Designing a minibinder for a phosphodiester glycosidase domain

The target is a phosphodiester glycosidase domain-containing protein from Actinomycetota.

Target sequence: MNPVIAPRAEPAPPPHLRSLRVTLADGAETTVHVAAYELASTRVRVARLSRPEPLAAWCARTGVQEAVVGGFFVRPHGRPLGEVRTHGIARESTPFTAPWGRRRACLHVDRGVVAITPRDELCTTPRGDLLQAGPLLVREGAATVRAGEDPEGFSAGSGQFDSDITVGRYPRAALALTRDQLLAVACDGRARDEAGLTLDELAETLVGLGAERAMNLDGGGSTSLVCGGALRNVPRGEPDRTIPGGRPISTAIAFAPRA

Starting binder sequence: MSEDLKEKVDEILESDPEDIVKFLLGDDEEPEFYKFMKKYLEEKLKKDPNNKKIKKLIKAASKIDEGATPEEVAKEIVKVVKEKK

Backbone model:
């Protein structure tokens, strides 16, 4: 006789989460998950995970309820790729090859001020938290990536990446600033009914959501958004193959209410 | 650098909700943070010598010098905050 296992009630999705069905120019469709946070009432932190771990597992273990995947990392060790700072301390990372470490976009959080900007617009030794990734997707409310363009050299830097992120539709993650909100974004992909987005399609989607600034984060099988304590996107590293809980990642961006 | 760390310790000291302290600590802090926290809180204790919360936090942070892992120290700090609820 099998024991009766009562289904666990699933909590309703949090009110700050929207899942949008996006139709692309060629008729393909994909789902974009958007978690919105009020800038005035939200703490933002860069997290360098003590060990590579799926975002959802890290959130469950640490009690973090709101997070998105961070920047790139080097396999198999999981060392972050690009600059990472927490509390003013530079963390061990593999630098981007020159000149891209000076150009590629970063999140900077200092004394509650959140910025998304090219690295060379910050001082050499900034205070606070910093996470470098890229490319920059939106500046002054306009997309900064067009089809066929690679202004931050991600295809030229392909020796540091497993694949060329500048080409094709993939699951993607992004961080955006609107007038009064942060948006943490994850796009599904790599399924018959989830096409993913190119970088320029992601940028245009973020402009449509009201982004004034936005940057790309790690993507593909690393794409992960935890909102209300649960993973909201469907991670896939290969076509039609879900990665339960997502791929291990090395950095994250986490959100919490201000005290 | 040290001002960023002072701000973090002040936030931990001033926060009551366990979830906020867990958020501030994460699991990625280095032993050096807890050594800094101890020294900074000892300075604060001189100005408020009967503060039981500061005394308990110093005791928790001091475990880093006694061989505790950063994760173990973080759990002790969360326990101190939880007792104030």
């Amino acid at each position: 006789m099998n024991p009766v296992i009562a289904p666990r009630a699933e909590p309703a999705p949090p009110p700050h989460l929207r899942s949008l069905r996006v139709t692309l120019a060629d008729g393909a469709e994909t789902t974009v998950h958007v978690a919105a946070y009020e800038l005035a009432s939200t703490r933002v932190r860069v997290a360098r995970l003590s060990r590579p771990e799926p975002l959802a597992a890290w959130c469950a273990r640490t009690g973090v309820q709101e997070a998105v995947v961070g920047g790139f990392f080097v396999r198999p060790h999981g060392r972050p790729l690009g600059e990472v700072r927490t509390h003013g301390i530079a963390r061990e990372s593999t630098p981007f090859t020159a000149p891209w470490g000076r150009r590629r976009a970063c999140l900077h959080v200092d004394r509650g001020v959140v910025a998304i900007t090219p690295r060379d617009e910050l001082c050499t030794t900034p205070r606070g938290d910093l996470l470098q990734a890229g490319p920059l997707l939106v500046r002054e409310g306009a997309a900064t990536v067009r089809a066929g363009e690679d202004p931050e050299g991600f295809s030229a830097g392909s020796g540091q990446f497993d694949s060329d992120i500048t080409v094709g539709r993939y699951p993607r993650a992004a961080l955006a600033l609107t007038r009064d909100q942060l948006l943490a974004v994850a796009c599904d992909g790599r399924a018959r009914d989830e096409a993913g987005l190119t970088l320029d399609e992601l940028a245009e989607t973020l402009v449509g959501l009201g982004a004034e600034r936005a940057m790309n984060l790690d993507g593909g099988g690393s794409t992960s958004l935890v909102c209300g304590g649960a993973l909201r996107n469907v991670p896939r590293g290969e076509p039609d193959r879900t990665i339960p809980g997502g791929r291990p990642i090395s950095t994250a961006i986490a959100f919490a209410p201000r005290a | 650098m040290s001002e960023d760390l002072k701000e973090k310790v002040d936030e931990i000291l001033e926060s009551d909700p366990e979830d906020i302290v867990k958020f501030l600590l994460g699991d990625d802090e280095e032993p050096e943070f807890y050594k800094f926290m101890k020294k900074y809180l000892e300075e604060k204790l001189k100005k408020d010598p009967n503060n039981k919360k500061i005394k308990k936090l110093i005791k928790a942070a001091s475990k880093i010098d006694e061989g505790a892992t950063p994760e173990e120290v973080a759990k002790e700090i969360v326990k101190v905050v939880k007792e104030k609820k």

All structures and outcomes here are computed predictions of the binding interface, not measurements.

1. What does P17N do in a binder loop, where the proline has no steady contact with the target? Result: The calculation shows no real preference, and the parent sequence stays. N17 makes no steady contact either, which may explain the indifference.

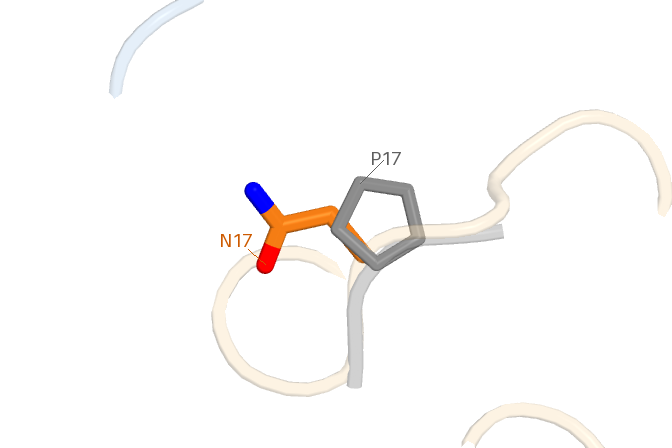
P17N, with no target residue close enough to draw; close-ups show the old side chain in gray, the new one in orange and target residues in blue. These views use one predicted model apiece and draw its polar contacts as dashes; only those that persist from model to model count as bonds in the text.

2. In the binder's first helix, K8 hydrogen-bonds to target H87 and packs against it. What happens with the charge reversal K8E? Result: The mutation is disfavored by the calculation and is dropped. The variant has no reliable predicted placement on the target, perhaps because a negative charge suits this spot poorly.

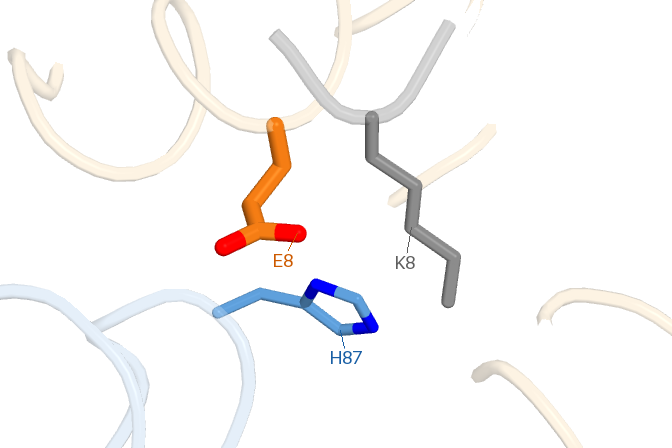
K8E with target H87.

3. Binder F23, in helix 2, lies against target R43, R45, A254, F255 and A256. How does F23M fare? Result: The calculation disfavors it, so F23 stays. No dependable binding arrangement emerges. A flexible methionine probably fills this patch of strands less well than a flat aromatic ring.

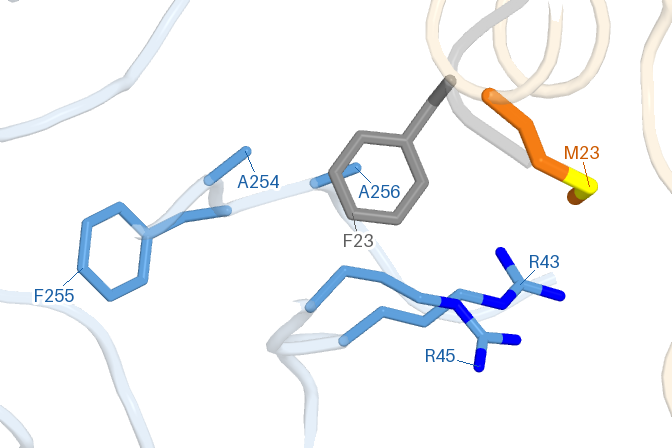
F23M laid onto the parent's pose, with target R43, R45, A254, F255 and A256.

4. What if K8T puts a short, neutral side chain in place of the lysine that bonds to and packs on target H87? Result: This variant is favored and becomes the parent sequence. T8 still rests against H87 without the hydrogen bond, so neither that bond nor a positive charge seems necessary. The benefit may arise elsewhere: the backbone of binder L24 gains a hydrogen bond to target R45, while binder D28 gains contact with target S50 and a salt bridge to R91.

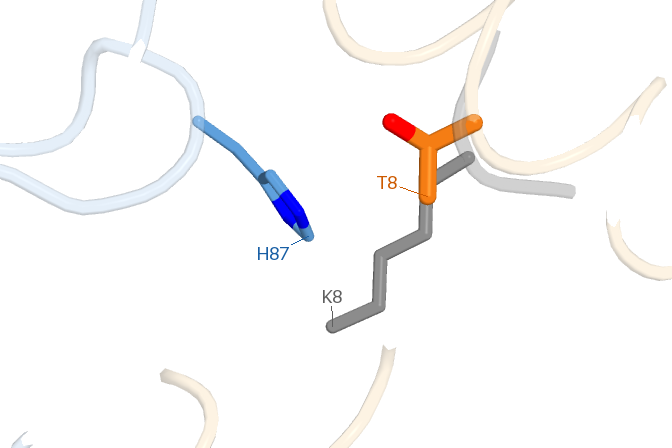
K8T with target H87.

5. Binder loop residue E30 sits against target I89 and R91 and forms a salt bridge with the latter. What is the effect of E30D? Result: The shorter acid is disfavored and set aside. The model cannot place the variant with confidence. Since the charge is unchanged, glutamate's extra reach is probably what matters.

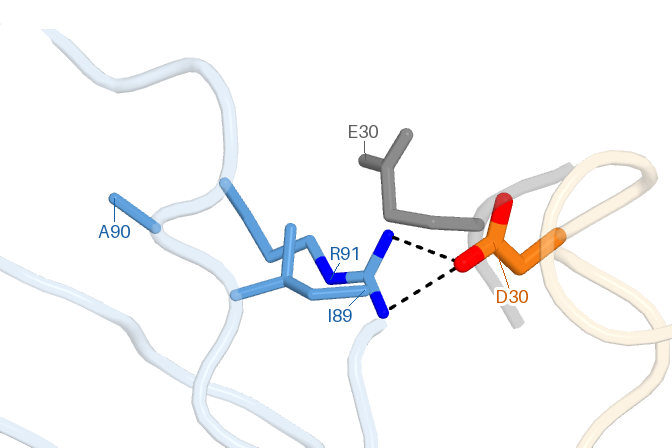
E30D with target I89, A90 and R91.

6. Binder I20, in helix 2, packs against target R43, while E32, in helix 3, only grazes target I89. What comes of I20D+E32Y? Result: The calculation strongly disfavors the pair, and neither mutation is kept. The predicted docking is uncertain, and this variant alone cannot show which mutation is responsible.

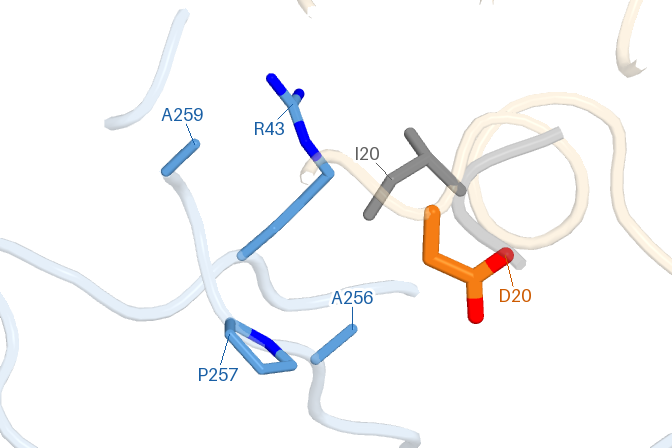
The I20D mutation of this pair, with target R43, A256, P257 and A259.

7. What does I20D do by itself, replacing the isoleucine that leans on target R43? Result: It too is strongly disfavored and discarded, again without a trustworthy pose. I20D is thus enough to cause a large setback, and the effect of E32Y remains unknown. Aspartate could in principle pair with arginine, but this position appears to need a nonpolar side chain.

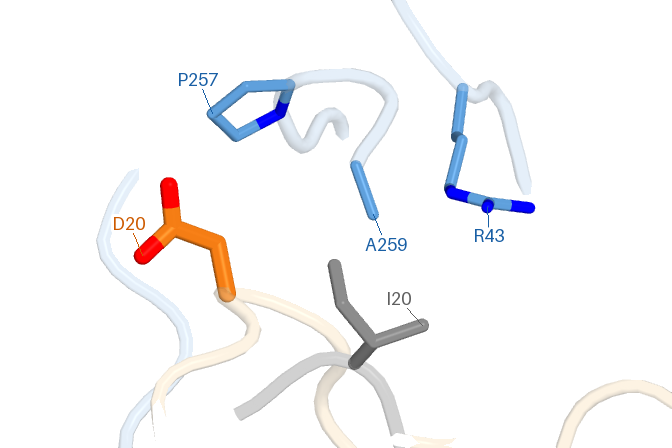
I20D laid onto the parent's pose, with target R43, P257 and A259.

8. Binder L24, in helix 2, hydrogen-bonds to target R45 through its backbone. How is L24D received? Result: The variant is heavily disfavored, so L24 remains. No convincing complex is predicted. Aspartate has the same backbone groups, so the cause more likely lies in losing leucine's nonpolar bulk or its tendency to form a helix.

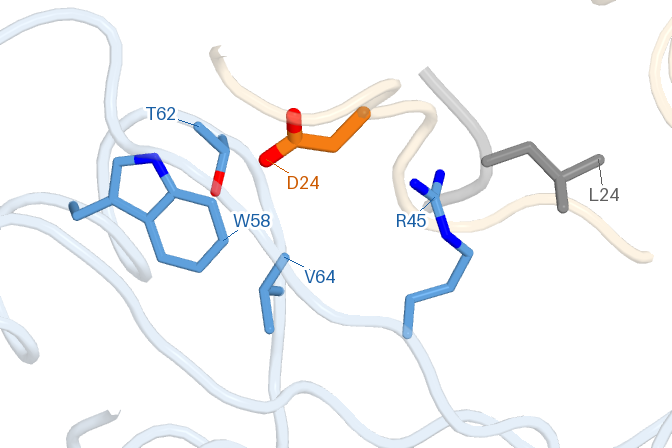
L24D laid onto the parent's pose, with target R45, W58, T62 and V64.

9. Binder D27, in helix 2, hydrogen-bonds to target S50 and W58, packs against S50 and T62, and pairs with R61, but also lies near the like-charged E53. What follows from D27T? Result: The calculation strongly favors it, making this the new parent sequence. The binder shifts, and T27 hydrogen-bonds to target R45 while packing against R45 and A47. Binder D28 now bonds to and touches target H87, and binder E29 bonds to the backbone of target S50. The L24 backbone bond is lost, as are contacts of binder D4 with target R127 and binder F23 with target V44. Threonine's hydroxyl and methyl groups plausibly suit the strand surface, and removing the charge near E53 may also help.

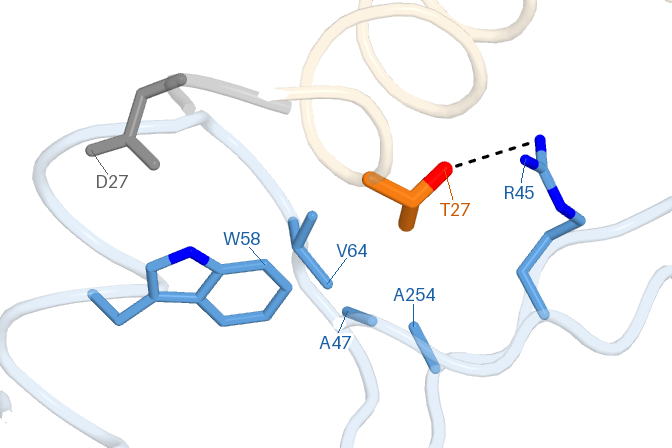
D27T, with the old binder laid onto the new pose, beside target R45, A47, W58, V64 and A254.

10. In the shifted pose, binder I20 merely brushes target A259. What does I20D do now? Result: Once more it is strongly disfavored and is not kept. D20 has no steady target contact, although binder D4 regains its packing on target R127. These contacts do not explain so large an effect; isoleucine may support the binder's own fold.

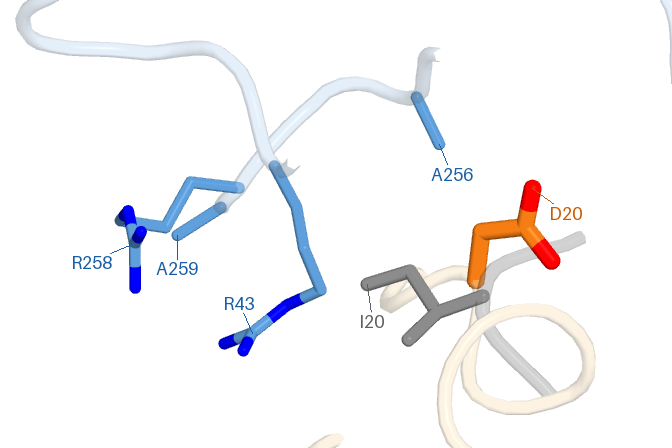
I20D with target R43, A256, R258 and A259.

11. Binder P17 still has no lasting contact with the target. How does P17N fare in the current parent sequence? Result: Here the mutation is favored, and it is carried forward. N17 forms no steady contact itself, but binder I20 now packs on target A259 and binder E30 gains a salt bridge to target R91, while binder D28 loses its packing on H87. The effect is presumably indirect, perhaps through a more flexible loop, and seems to depend on the surrounding sequence.

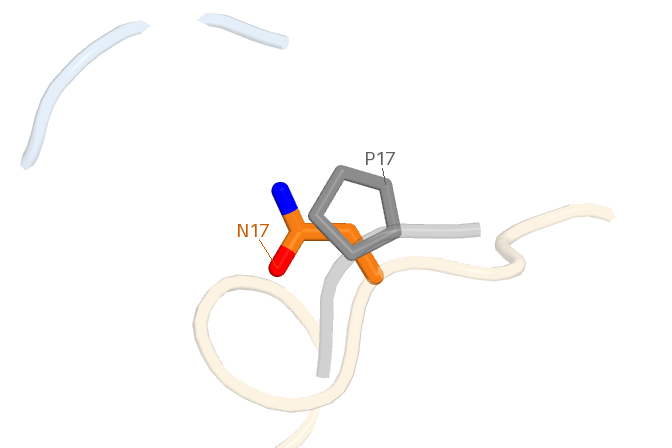
P17N, with no target residue near enough to be shown.

12. Binder loop residue D28 hydrogen-bonds to target H87, and binder E32 now forms a salt bridge with target R91. What does D28N+E32D change? Result: The calculation favors the pair, and both join the parent sequence. N28 and D32 preserve those same interactions. Binder D4 gains a hydrogen bond to H87, giving up its salt bridge to target R127 and its closeness to the like-charged D110. The T27 backbone gains a bond to target R45, and I20 loses its packing on A259. This rearrangement may account for the gain, but neither mutation can be credited alone.

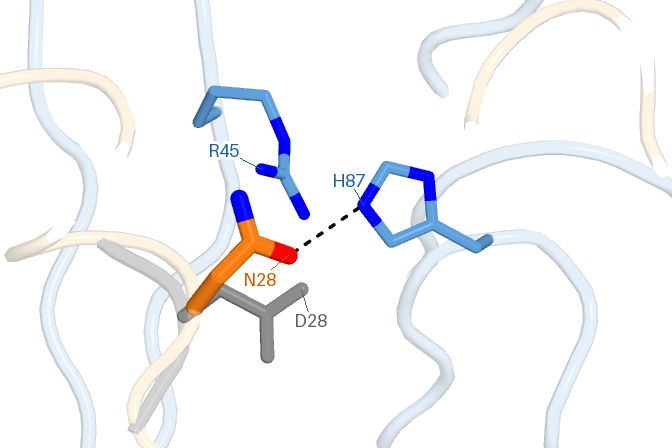
The D28N mutation of this pair, with target R45 and H87.

13. What happens when F23W enlarges the binder ring that lies on target R43, R45, A254, F255 and A256? Result: Tryptophan is disfavored, and phenylalanine is retained. W23 keeps those contacts, reaches target V64 and hydrogen-bonds to the F255 backbone. However, binder T27 loses its side-chain bond to R45 and its packing on A47, suggesting that the larger ring gains contacts at a neighbor's expense.

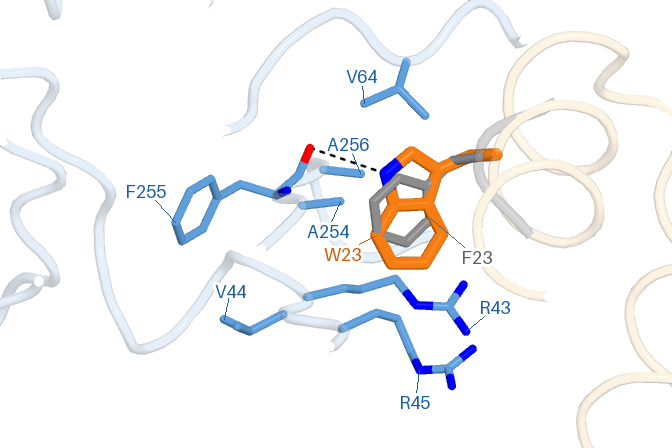
F23W with target R43, V44, R45, V64, A254, F255 and A256.

14. Binder loop residue E29 packs on target S50, hydrogen-bonds to its backbone and to W58, and forms a salt bridge with R61. What is the outcome of E29L? Result: The calculation disfavors this variant, leaving the parent sequence unchanged. L29 only skims target S50, W58, R61 and T62. Binder E71 gains a hydrogen bond to S50, but this apparently cannot replace the polar bonds that leucine is unable to make.

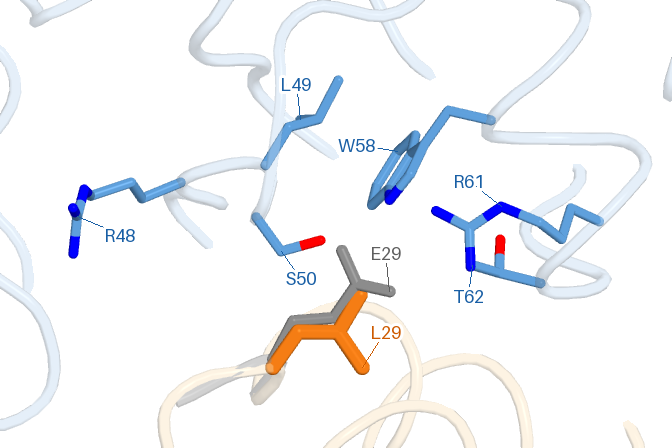
E29L with target R48, L49, S50, W58, R61 and T62.

The best design overall carries K8T+P17N+D27T+D28N+E32D. It is strongly favored over the starting binder, and its interface is predicted with confidence.

Final binder sequence: MSEDLKETVDEILESDNEDIVKFLLGTNEEPDFYKFMKKYLEEKLKKDPNNKKIKKLIKAASKIDEGATPEEVAKEIVKVVKEKK

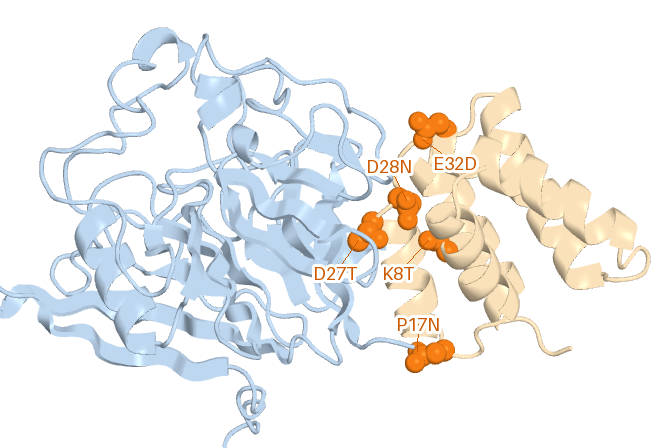
The final complex, with the target in pale blue, the binder in pale orange and side chains that differ from the start as orange spheres.

For this target, the predictions favor a compact patch of packing surrounded by polar contacts. At its center, binder position 23 does best with phenylalanine against target R43, R45 and A254 to A256, and position 27 with a small, neutral threonine against R45 and A47. Around them, binder acids meet target arginines: E11 with R43, E29 with R61, E30 with R48 and R91, D32 with R91, and E71 with R51 and R61. Binder D4 and N28 supply hydrogen bonds to target H87. Threonine is preferred at binder position 8, and asparagine at 17 is favored only in the later sequence.

Although the target's surface is rich in arginine, the predictions do not favor acids everywhere. They argue against glutamate at binder position 8 and especially against aspartate in place of I20 or L24. They also disfavor methionine or tryptophan at 23, leucine at 29 and a shorter acid at 30.